Designing an antibody Fv against a Saccharothrix carrier domain

The target is a carrier domain-containing protein from Saccharothrix, and the sequence used may be just one domain of it.

Target sequence: MGTTPSPAELAGLISRCTGVAVTDRQLADPTTTFSDLGIDSLGLMGVLAELKRSHGVHRDVEMNTEHTPRELLAVLGQEVAR

Starting Fv: VH: QVQLKQSGAELVRPGASVKLSCKASGYTFTDYYMNWLKKRPGQGLEWIARISPENGKAYYNENFKDKATLTAEKSSSNVYMQLSSLTSEDSAVYFCARDIGDINKDDDFALDVWGTGTTVTVSS VL: DIVMTQSQKFMSTSGGDRVSITCKTSQNVENTLAWFQQKPGQSPKLLIYSASTRHTGVSDRFTGSGSGTEFIFTISYAQSEDLADYFCHQEYLGPLTFGAGTKLELK

Modelled complex:
């Protein structure tokens, strides 16, 4: 069983994996993509791999850089509730 | 005080393009998303797109990505929407609306200030 | 896309009664839900955002409640100026979507 990261925890993961600092506003924004934040495919793959390791996410999350961090948080929230 | 002034009604032929404008006043134009929305009689509102006036980046509803193009002009505090290849399905009232939250500061999301609407009529 | 369902297309009031309008969402939107009022020939007016926060200048007769997938908008005592369309709106996930609306009418 995994845990849903808080927005602050996700921001920390993004910073560690990509070097990009993000704000709570950016994480909640339904339209700002990972690409808009300067996160490339390799960086995003690193974030997803770390979420599997550190938060027990058991399913592969299918994301690319044209998705939003908001979408990632929503998917993670749904997985934990199951 | 915070106002969005929209351009006047348009009567256009099928196949043409039209460019609608939305002039903002009474606030810092570049700090807030601007949205465009479509309303046809008997139907709910449809979100077309939003734009960050600071950097000109626009985010589109997939259903409108081949129909609408948003631009922003900082010097005049205008946002524009061009609608292309018009058909009768494009006849509607179009609104611009500002997001309540400062892009850089607030995490609230709502459309707090609306323009008066621009009626587009595509005549056959 | 998140579908916003307002099952009541019409609601009736005799005036002075309590009116409640429901909005259901096809997936969890947490509290990211707004309510709007629109009268014929006018622009929409924001009444409630973040599910329950009244926008500045909005009468305390208007309240919002709910979270997740079910939301309720309530007028504590309906007045003639409240005859309008009311619709919900989500900004949780793109594309941003709206309910089809509920028209409040005289009985």
């Amino acid at each position: 069983m995994g845990t849903t990261p808080s927005p602050a925890e996700l921001a920390g993961l993004i910073s560690r994996c990509t070097g990009v600092a993000v704000t709570d506003r950016q994480l909640a924004d339904p339209t700002t993509t990972f690409s808009d934040l300067g996160i490339d495919s390799l960086g995003l793959m690193g974030v997803l791999a770390e979420l599997k390791r550190s938060h027990g996410v058991h399913r592969d999350v299918e994301m690319n850089t044209e998705h939003t961090p908001r979408e990632l948080l929503a998917v993670l929230g749904q997985e934990v509730a199951r | 005080q915070v106002q969005l002034k929209q351009s006047g009604a348009e009567l256009v032929r099928p196949g043409a393009s039209v460019k609608l404008s939305c002039k903002a006043s009474g606030y810092t134009f570049t700090d807030y998303y601007m949205n465009w929305l479509k309303k046809r009689p008997g139907q709910g509102l449809e979100w077309i797109a939003r734009i960050s006036p600071e950097n000109g980046k626009a985010y589109y509803n997939e259903n409108f990505k081949d129909k609408a193009t948003l631009t922003a002009e900082k010097s005049s505090s205008n946002v524009y929407m061009q609608l292309s290849s018009l058909t009768s399905e494009d006849s509607a009232v179009y609104f611009c609306a500002r997001d309540i939250g400062d892009i850089n500061k607030d995490d609230d999301f709502a459309l707090d200030v609306w323009g008066t609407g621009t009626t587009v009529t595509v005549s056959s | 896309d998140i579908v916003m369902t307002q099952s009541q297309k019409f609601m009736s009031t005799s005036g002075g009664d309590r009116v409640s309008i429901t909005c259901k969402t096809s997936q969890n939107v947490e509290n990211t839900l707004a309510w709007f009022q629109q009268k014929p020939g006018q622009s929409p007016k924001l009444l409630i955002y973040s599910a329950s926060t009244r926008h500045t200048g909005v009468s305390d007769r208007f309240t919002g409640s709910g979270s997740g997938t079910e939301f309720i908008f309530t007028i504590s005592y309906a007045q003639s100026e409240d005859l309008a369309d009311y619709f919900c709106h989500q900004e949780y996930l793109g594309p941003l979507t709206f309910g089809a609306g509920t028209k409040l009418e005289l009985k």

The site on the target runs from helical D24, R25 and A28 through a loop, D29 to T33, to helical D36, with a second patch around R70, E71 and A74. Numbering is sequential along each chain and follows no antibody scheme. Residues without a heavy-chain or light-chain label belong to the target. All structures and binding outcomes here are model predictions, so experiments could show something different.

Trial 1. Q: What does heavy-chain K105Y do to the starting design, where this CDR-H3 lysine has no steady contact with the target? A: The variant is superior by the score and becomes the current lead. The tyrosine only grazes R25, and the backbone of heavy-chain D102 loses its hydrogen bond to that residue. Removing a positive charge near the target's arginine may help, but the contacts offer no clear explanation.

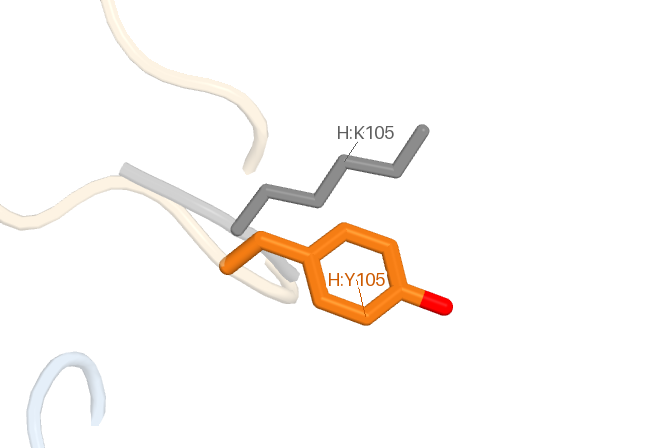
Heavy-chain K105Y, with the old side chain gray and the new one orange; target residues, blue in these close-ups, are too distant to appear here. Here and below, any dashes link polar atoms that lie close in one sampled model; the text goes by what most predictions agree on, which may be fewer bonds.

Trial 2. Q: How does heavy-chain Y33T/K57P fare together with light-chain Y92R? Heavy-chain Y33 (CDR-H1) hydrogen-bonds to D29 and T32, heavy-chain K57 (CDR-H2) forms a salt bridge with D36, and light-chain Y92 (CDR-L3) rests against R70. A: By the score it is far inferior to the current lead. No reliable binding pose emerges. Losing the salt bridge and putting an arginine beside R70 are both plausible costs, but the mutations cannot be judged separately.

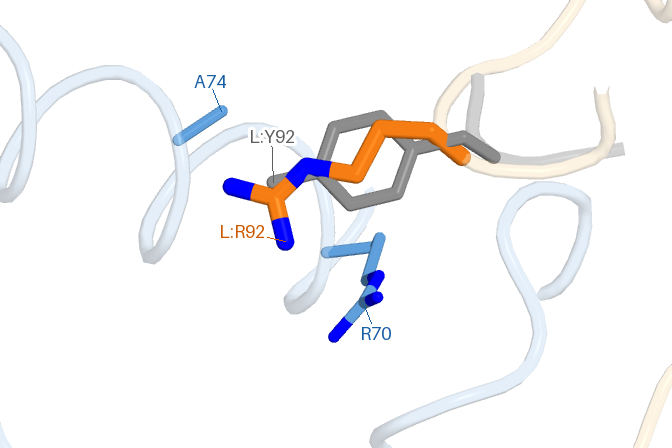
Light-chain Y92R with target R70 and A74.

Trial 3. Q: Heavy-chain D107, in CDR-H3, only brushes R25. What comes of D107L? A: The score rates it superior, making it the current lead. The leucine packs against D24 and R25, although the backbone of heavy-chain I103 loses a hydrogen bond to R25. Leucine probably suits the carbon portions of these side chains, and it removes a negative charge near D24.

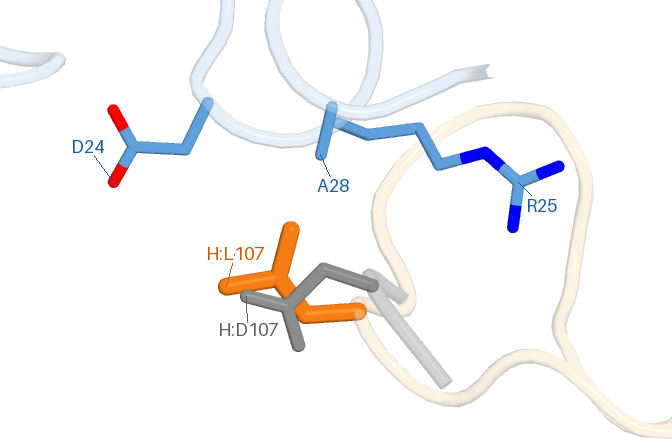
Heavy-chain D107L with target D24, R25 and A28.

Trial 4. Q: What happens with light-chain L96R, which replaces a CDR-L3 leucine lying against P30? A: The result is inferior by the score, so the current lead stands. The arginine leaves P30 and just reaches T31. Heavy-chain R50 gains a hydrogen bond to the T31 backbone but loses its salt bridge with D29. A charged group is probably a poor partner for the nonpolar proline ring.

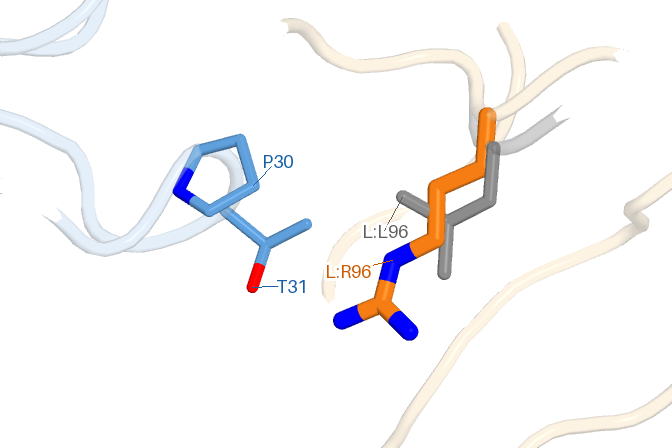
Light-chain L96R with target P30 and T31.

Trial 5. Q: Heavy-chain Y33 hydrogen-bonds to D29 and packs against it. How does Y33L compare? A: It is about level with the current lead by the score and is not adopted. The leucine makes only glancing contact with R25 and D29, while the backbone of heavy-chain D108 gains a hydrogen bond to R25. The tyrosine's bond seems dispensable, or shifts elsewhere make up for it.

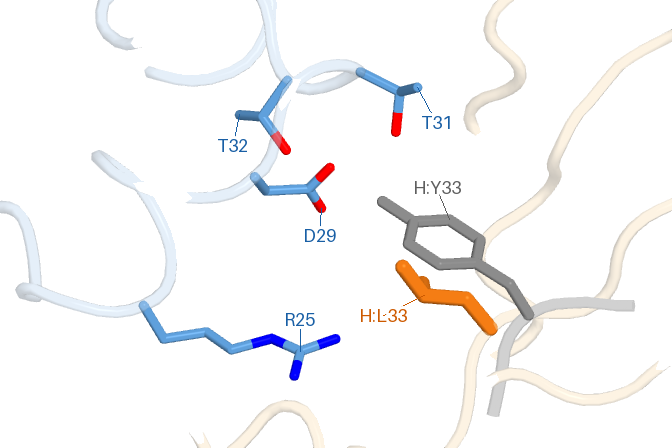
Heavy-chain Y33L with target R25, D29, T31 and T32.

Trial 6. Q: What is the effect of light-chain V29I/E91M/G94A? The valine, in CDR-L1, has no steady target contact, and the two CDR-L3 residues only skim P30. A: This combination proves superior by the score and takes over as the current lead. Light-chain I29 stays clear of the target, light-chain M91 skims P30, and light-chain A94 skims P30 and T31. Heavy-chain R50 now packs on P30, and heavy-chain Y59 trades a hydrogen bond to D36 for contact with T33. Less polar surroundings may suit the proline, though no single mutation can take the credit.

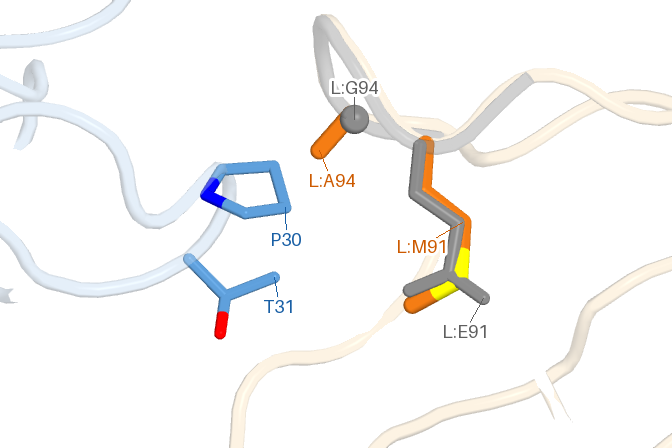
Light-chain E91M/G94A with target P30 and T31.

Trial 7. Q: Heavy-chain K57 pairs with D36, the backbone of heavy-chain D106 hydrogen-bonds to R25, and heavy-chain L107 packs on D24 and R25. What follows from K57Y/D106Y/L107E in that chain? A: The variant is far inferior by the score and is dropped. Heavy-chain Y106 lies against D24, R25 and A28, but heavy-chain Y57 hardly reaches D36 and heavy-chain E107 hardly reaches R25. The new aromatic contact apparently cannot offset the lost interactions and an acid placed near D24, though their shares are unknown.

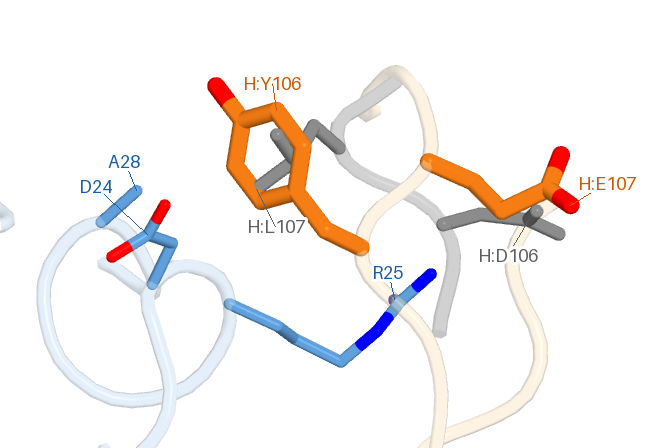
Heavy-chain D106Y/L107E with target D24, R25 and A28.

Trial 8. Q: How does light-chain L93Y do, given that this CDR-L3 leucine sits against R70, E71 and A74? A: The score finds it inferior to the current lead. The tyrosine keeps E71 and A74 but no longer packs on R70. A compact, branched side chain probably fits this helix face better than a long, flat ring.

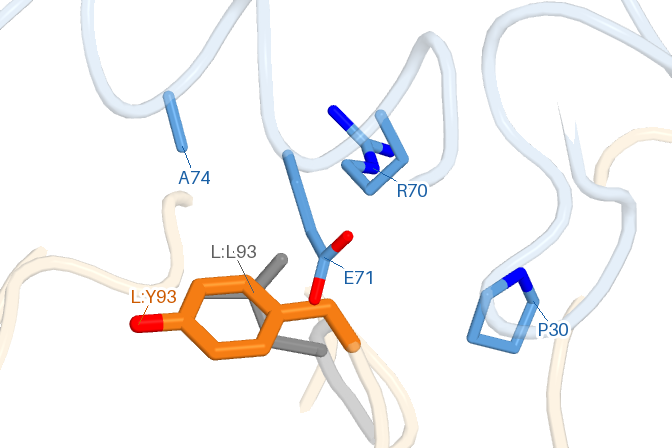
Light-chain L93Y with target P30, R70, E71 and A74.

Trial 9. Q: Heavy-chain R50, in CDR-H2, forms a salt bridge with D29, packs on P30 and T31, hydrogen-bonds to T31 and lies near the like-charged R25. What does R50L do? A: Far inferior by the score, it leaves the current lead in place. The model cannot settle on a trustworthy complex. Leucine supplies neither the salt bridge nor the hydrogen bond, which likely matter much more than any repulsion from R25.

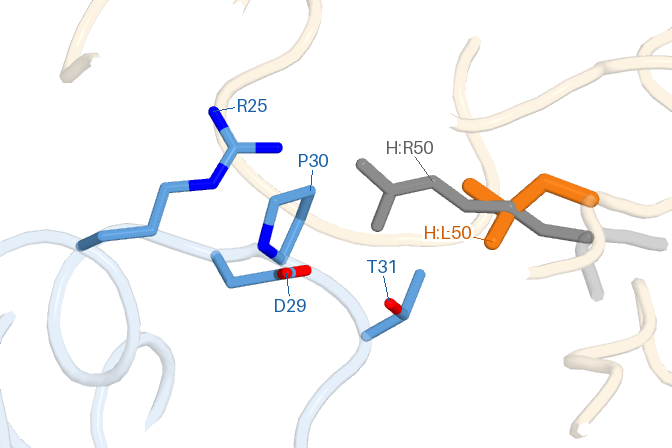
Heavy-chain R50L with target R25, D29, P30 and T31.

Trial 10. Q: What about heavy-chain Y59L with light-chain M91W/A94Q? The CDR-H2 tyrosine packs on T31 and T33, the methionine lightly touches P30, and the alanine lightly touches P30 and T31. A: The score places this set far below the current lead. Light-chain W91 packs on P30, and light-chain Q94 hydrogen-bonds to E71 and the E66 backbone, while heavy-chain L59 keeps only T31. Heavy-chain R50 abandons D29 and P30 for a salt bridge with D36. That rearrangement may outweigh the new contacts, but it cannot be traced to one mutation.

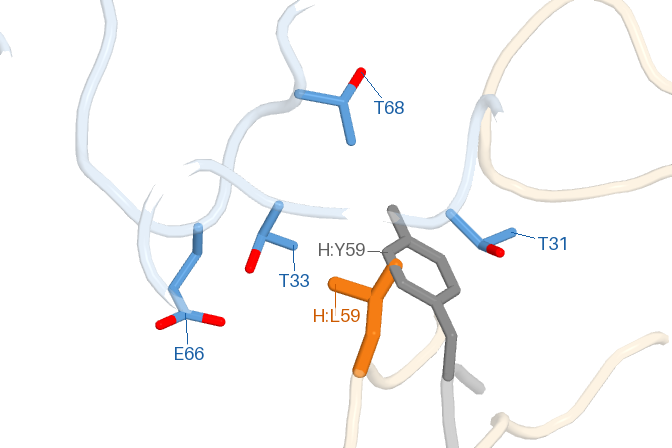
Heavy-chain Y59L with target T31, T33, E66 and T68.

Trial 11. Q: Light-chain T32, in CDR-L1, makes no lasting contact with the target. Where does T32I land? A: By the score it is roughly equal to the current lead, which is retained. The isoleucine also stays off the target, the likely reason it matters little. A salt bridge appears between light-chain E30 and R70 without evident benefit.

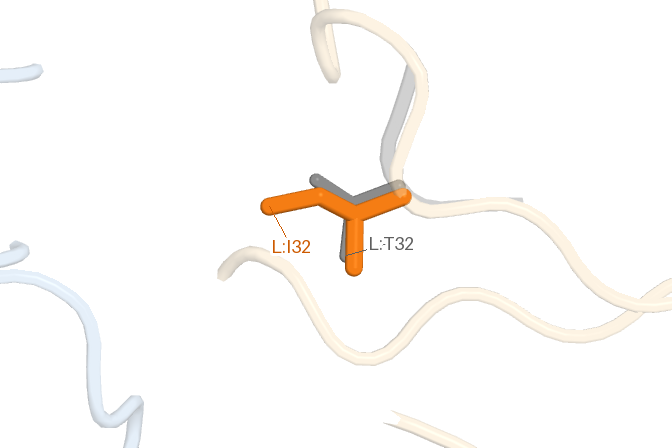
Light-chain T32I, with no target residue near enough to be drawn.

Trial 12. Q: What does light-chain L96F make of the leucine's place against P30? A: The score is essentially unchanged, and the leucine stays. Phenylalanine packs on both P30 and T31, but heavy-chain W47 loses T31, heavy-chain R50 loses P30, and light-chain Y92 loses its hydrogen bond to R70. The ring seems to gain about as much as it costs its neighbors.

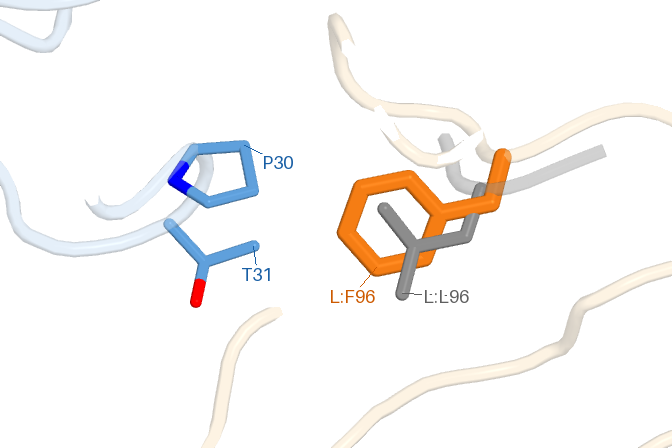
Light-chain L96F with target P30 and T31.

Trial 13. Q: In the current lead, light-chain Y92 hydrogen-bonds to R70 and packs on R70 and A74. How does Y92I fare? A: It comes out inferior by the score and is set aside. Isoleucine still lies against R70, but the hydrogen bond and the A74 contact are gone. Tyrosine's reach and hydrogen bonding probably both serve this spot.

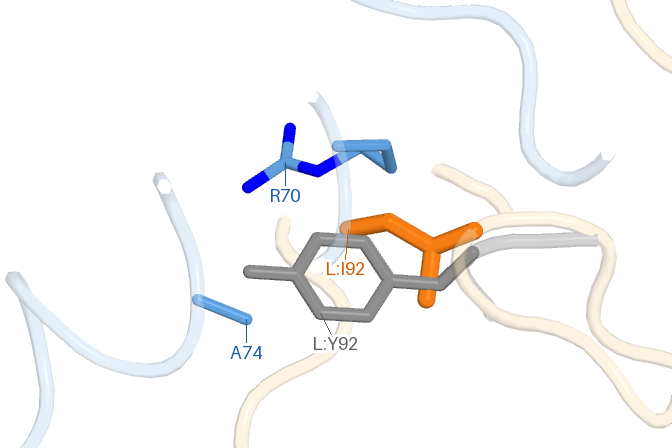
Light-chain Y92I with target R70 and A74.

Trial 14. Q: What results from light-chain M91I, where the methionine just grazes P30? A: The current lead holds, as the variant is inferior by the score. Isoleucine grazes P30 too, so direct contact does not explain the difference. Heavy-chain Y33 gains packing on D29, but heavy-chain R50 loses P30, suggesting that the branched side chain unsettles its surroundings.

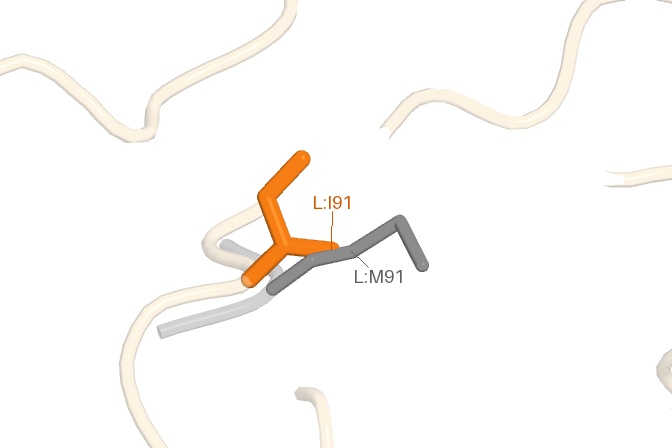
Light-chain M91I, with no target residue in drawing range.

Trial 15. Q: Heavy-chain Y33 now has only faint contact with R25, D29 and T32. What does Y33D change? A: The score rates it about even, and it is not carried forward. The aspartate sits near the like-charged D29, and heavy-chain R50 stops packing on P30. The contacts do not explain why this costs so little.

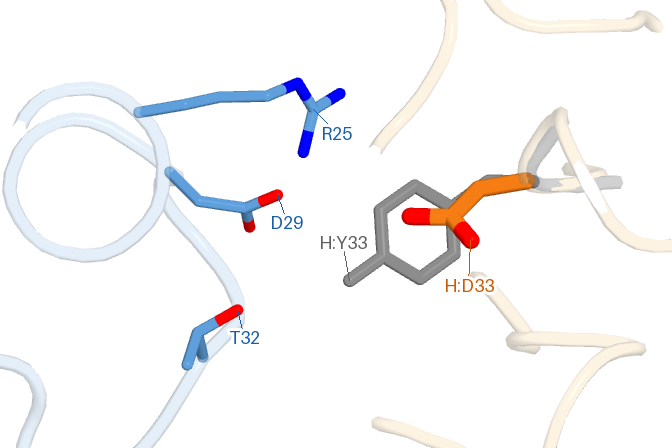
Heavy-chain Y33D with target R25, D29 and T32.

Trial 16. Q: And heavy-chain Y33F, which removes just the hydroxyl from that lightly engaged tyrosine? A: It is neither clearly superior nor inferior by the score, so the tyrosine remains. Phenylalanine packs on D29. With leucine and aspartate also tolerated, this position appears to contribute little to predicted binding.

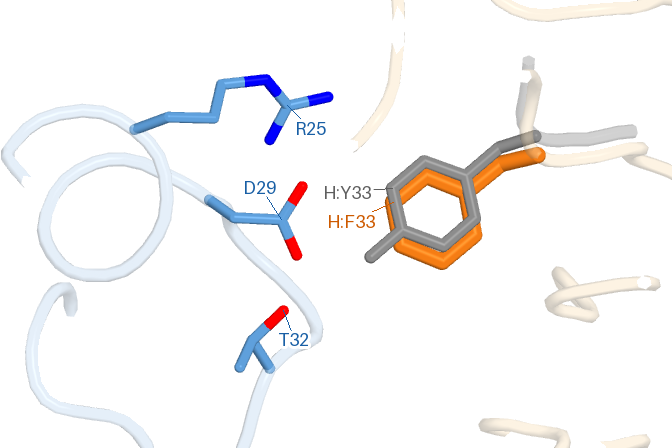
Heavy-chain Y33F with target R25, D29 and T32.

Trial 17. Q: How does heavy-chain G101S/F109G do alongside light-chain Y92K? In CDR-H3, the glycine brushes R25 and the phenylalanine covers R25, A28, D29 and P30. The tyrosine hydrogen-bonds to R70 and rests on R70 and A74. A: The variant is far inferior by the score and is discarded. Its placement on the target is too uncertain to read contacts from. Removing the broad aromatic contact and setting a lysine beside R70 could each be costly, but neither is tested alone.

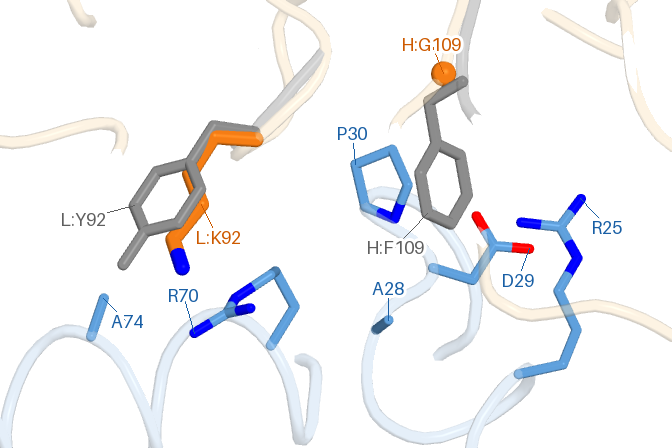
Light-chain Y92K and heavy-chain F109G, overlaid on the earlier design's pose, with target R25, A28, D29, P30, R70 and A74.

Trial 18. Q: What happens when light-chain L96W puts tryptophan in place of the leucine against P30? A: By the score it is inferior, and the current lead is kept. Tryptophan packs on P30 and T31, and the backbones of light-chain N28 and Y92 gain hydrogen bonds to Q78 and R70, respectively. However, heavy-chain W47, R50 and L107 lose their packing on T31, P30 and D24. This space seems to accommodate phenylalanine but to be crowded by a larger ring.

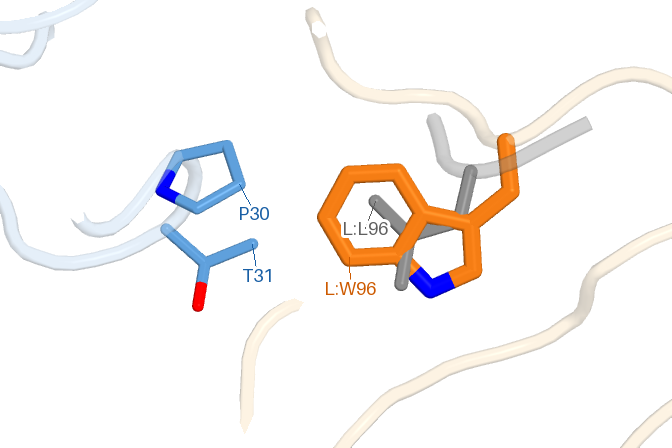
Light-chain L96W with target P30 and T31.

The best design overall is the lead from trial 6, carrying heavy-chain K105Y/D107L and light-chain V29I/E91M/G94A. It is far superior to the start by the score, and its interface is predicted with confidence.

Final Fv: VH: QVQLKQSGAELVRPGASVKLSCKASGYTFTDYYMNWLKKRPGQGLEWIARISPENGKAYYNENFKDKATLTAEKSSSNVYMQLSSLTSEDSAVYFCARDIGDINYDLDFALDVWGTGTTVTVSS VL: DIVMTQSQKFMSTSGGDRVSITCKTSQNIENTLAWFQQKPGQSPKLLIYSASTRHTGVSDRFTGSGSGTEFIFTISYAQSEDLADYFCHQMYLAPLTFGAGTKLELK

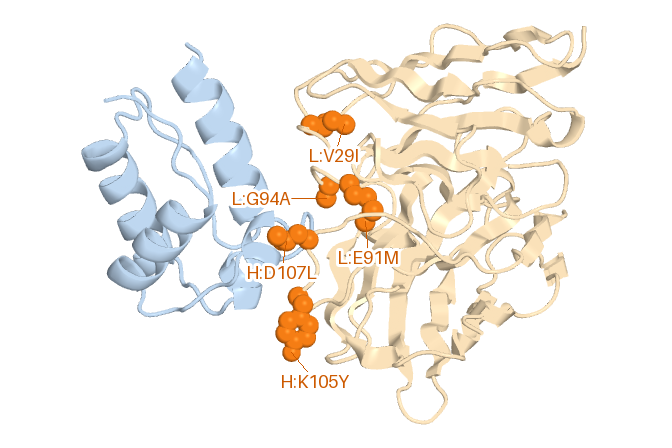
The final complex, with the target pale blue, the binder pale orange and the side chains that differ from the start as orange spheres.

What does this target want from a binder? At its D29 to T31 loop, the predictions favor an arginine, heavy-chain R50, that combines a salt bridge, a hydrogen bond and packing. Around P30 they favor moderately sized nonpolar residues, such as light-chain L96 and, less directly, M91. At D24 and R25 they prefer leucine to an acid at heavy-chain 107, with tyrosine over lysine at heavy-chain 105. On the R70 helix they favor a hydrogen-bonding tyrosine at light-chain 92 and a compact leucine at light-chain 93.

The modelled interface also rests on heavy-chain F109 across R25 to P30, heavy-chain K57 paired with D36, heavy-chain W47 and Y59 against T31, and CDR-H3 backbone bonds to R25, though no trial isolates their value. Heavy-chain 33 and light-chain 32 look forgiving. The predictions argue against arginine or tryptophan at light-chain 96, isoleucine at light-chain 91 or 92, and new contacts that come at the expense of heavy-chain R50's salt bridge with D29.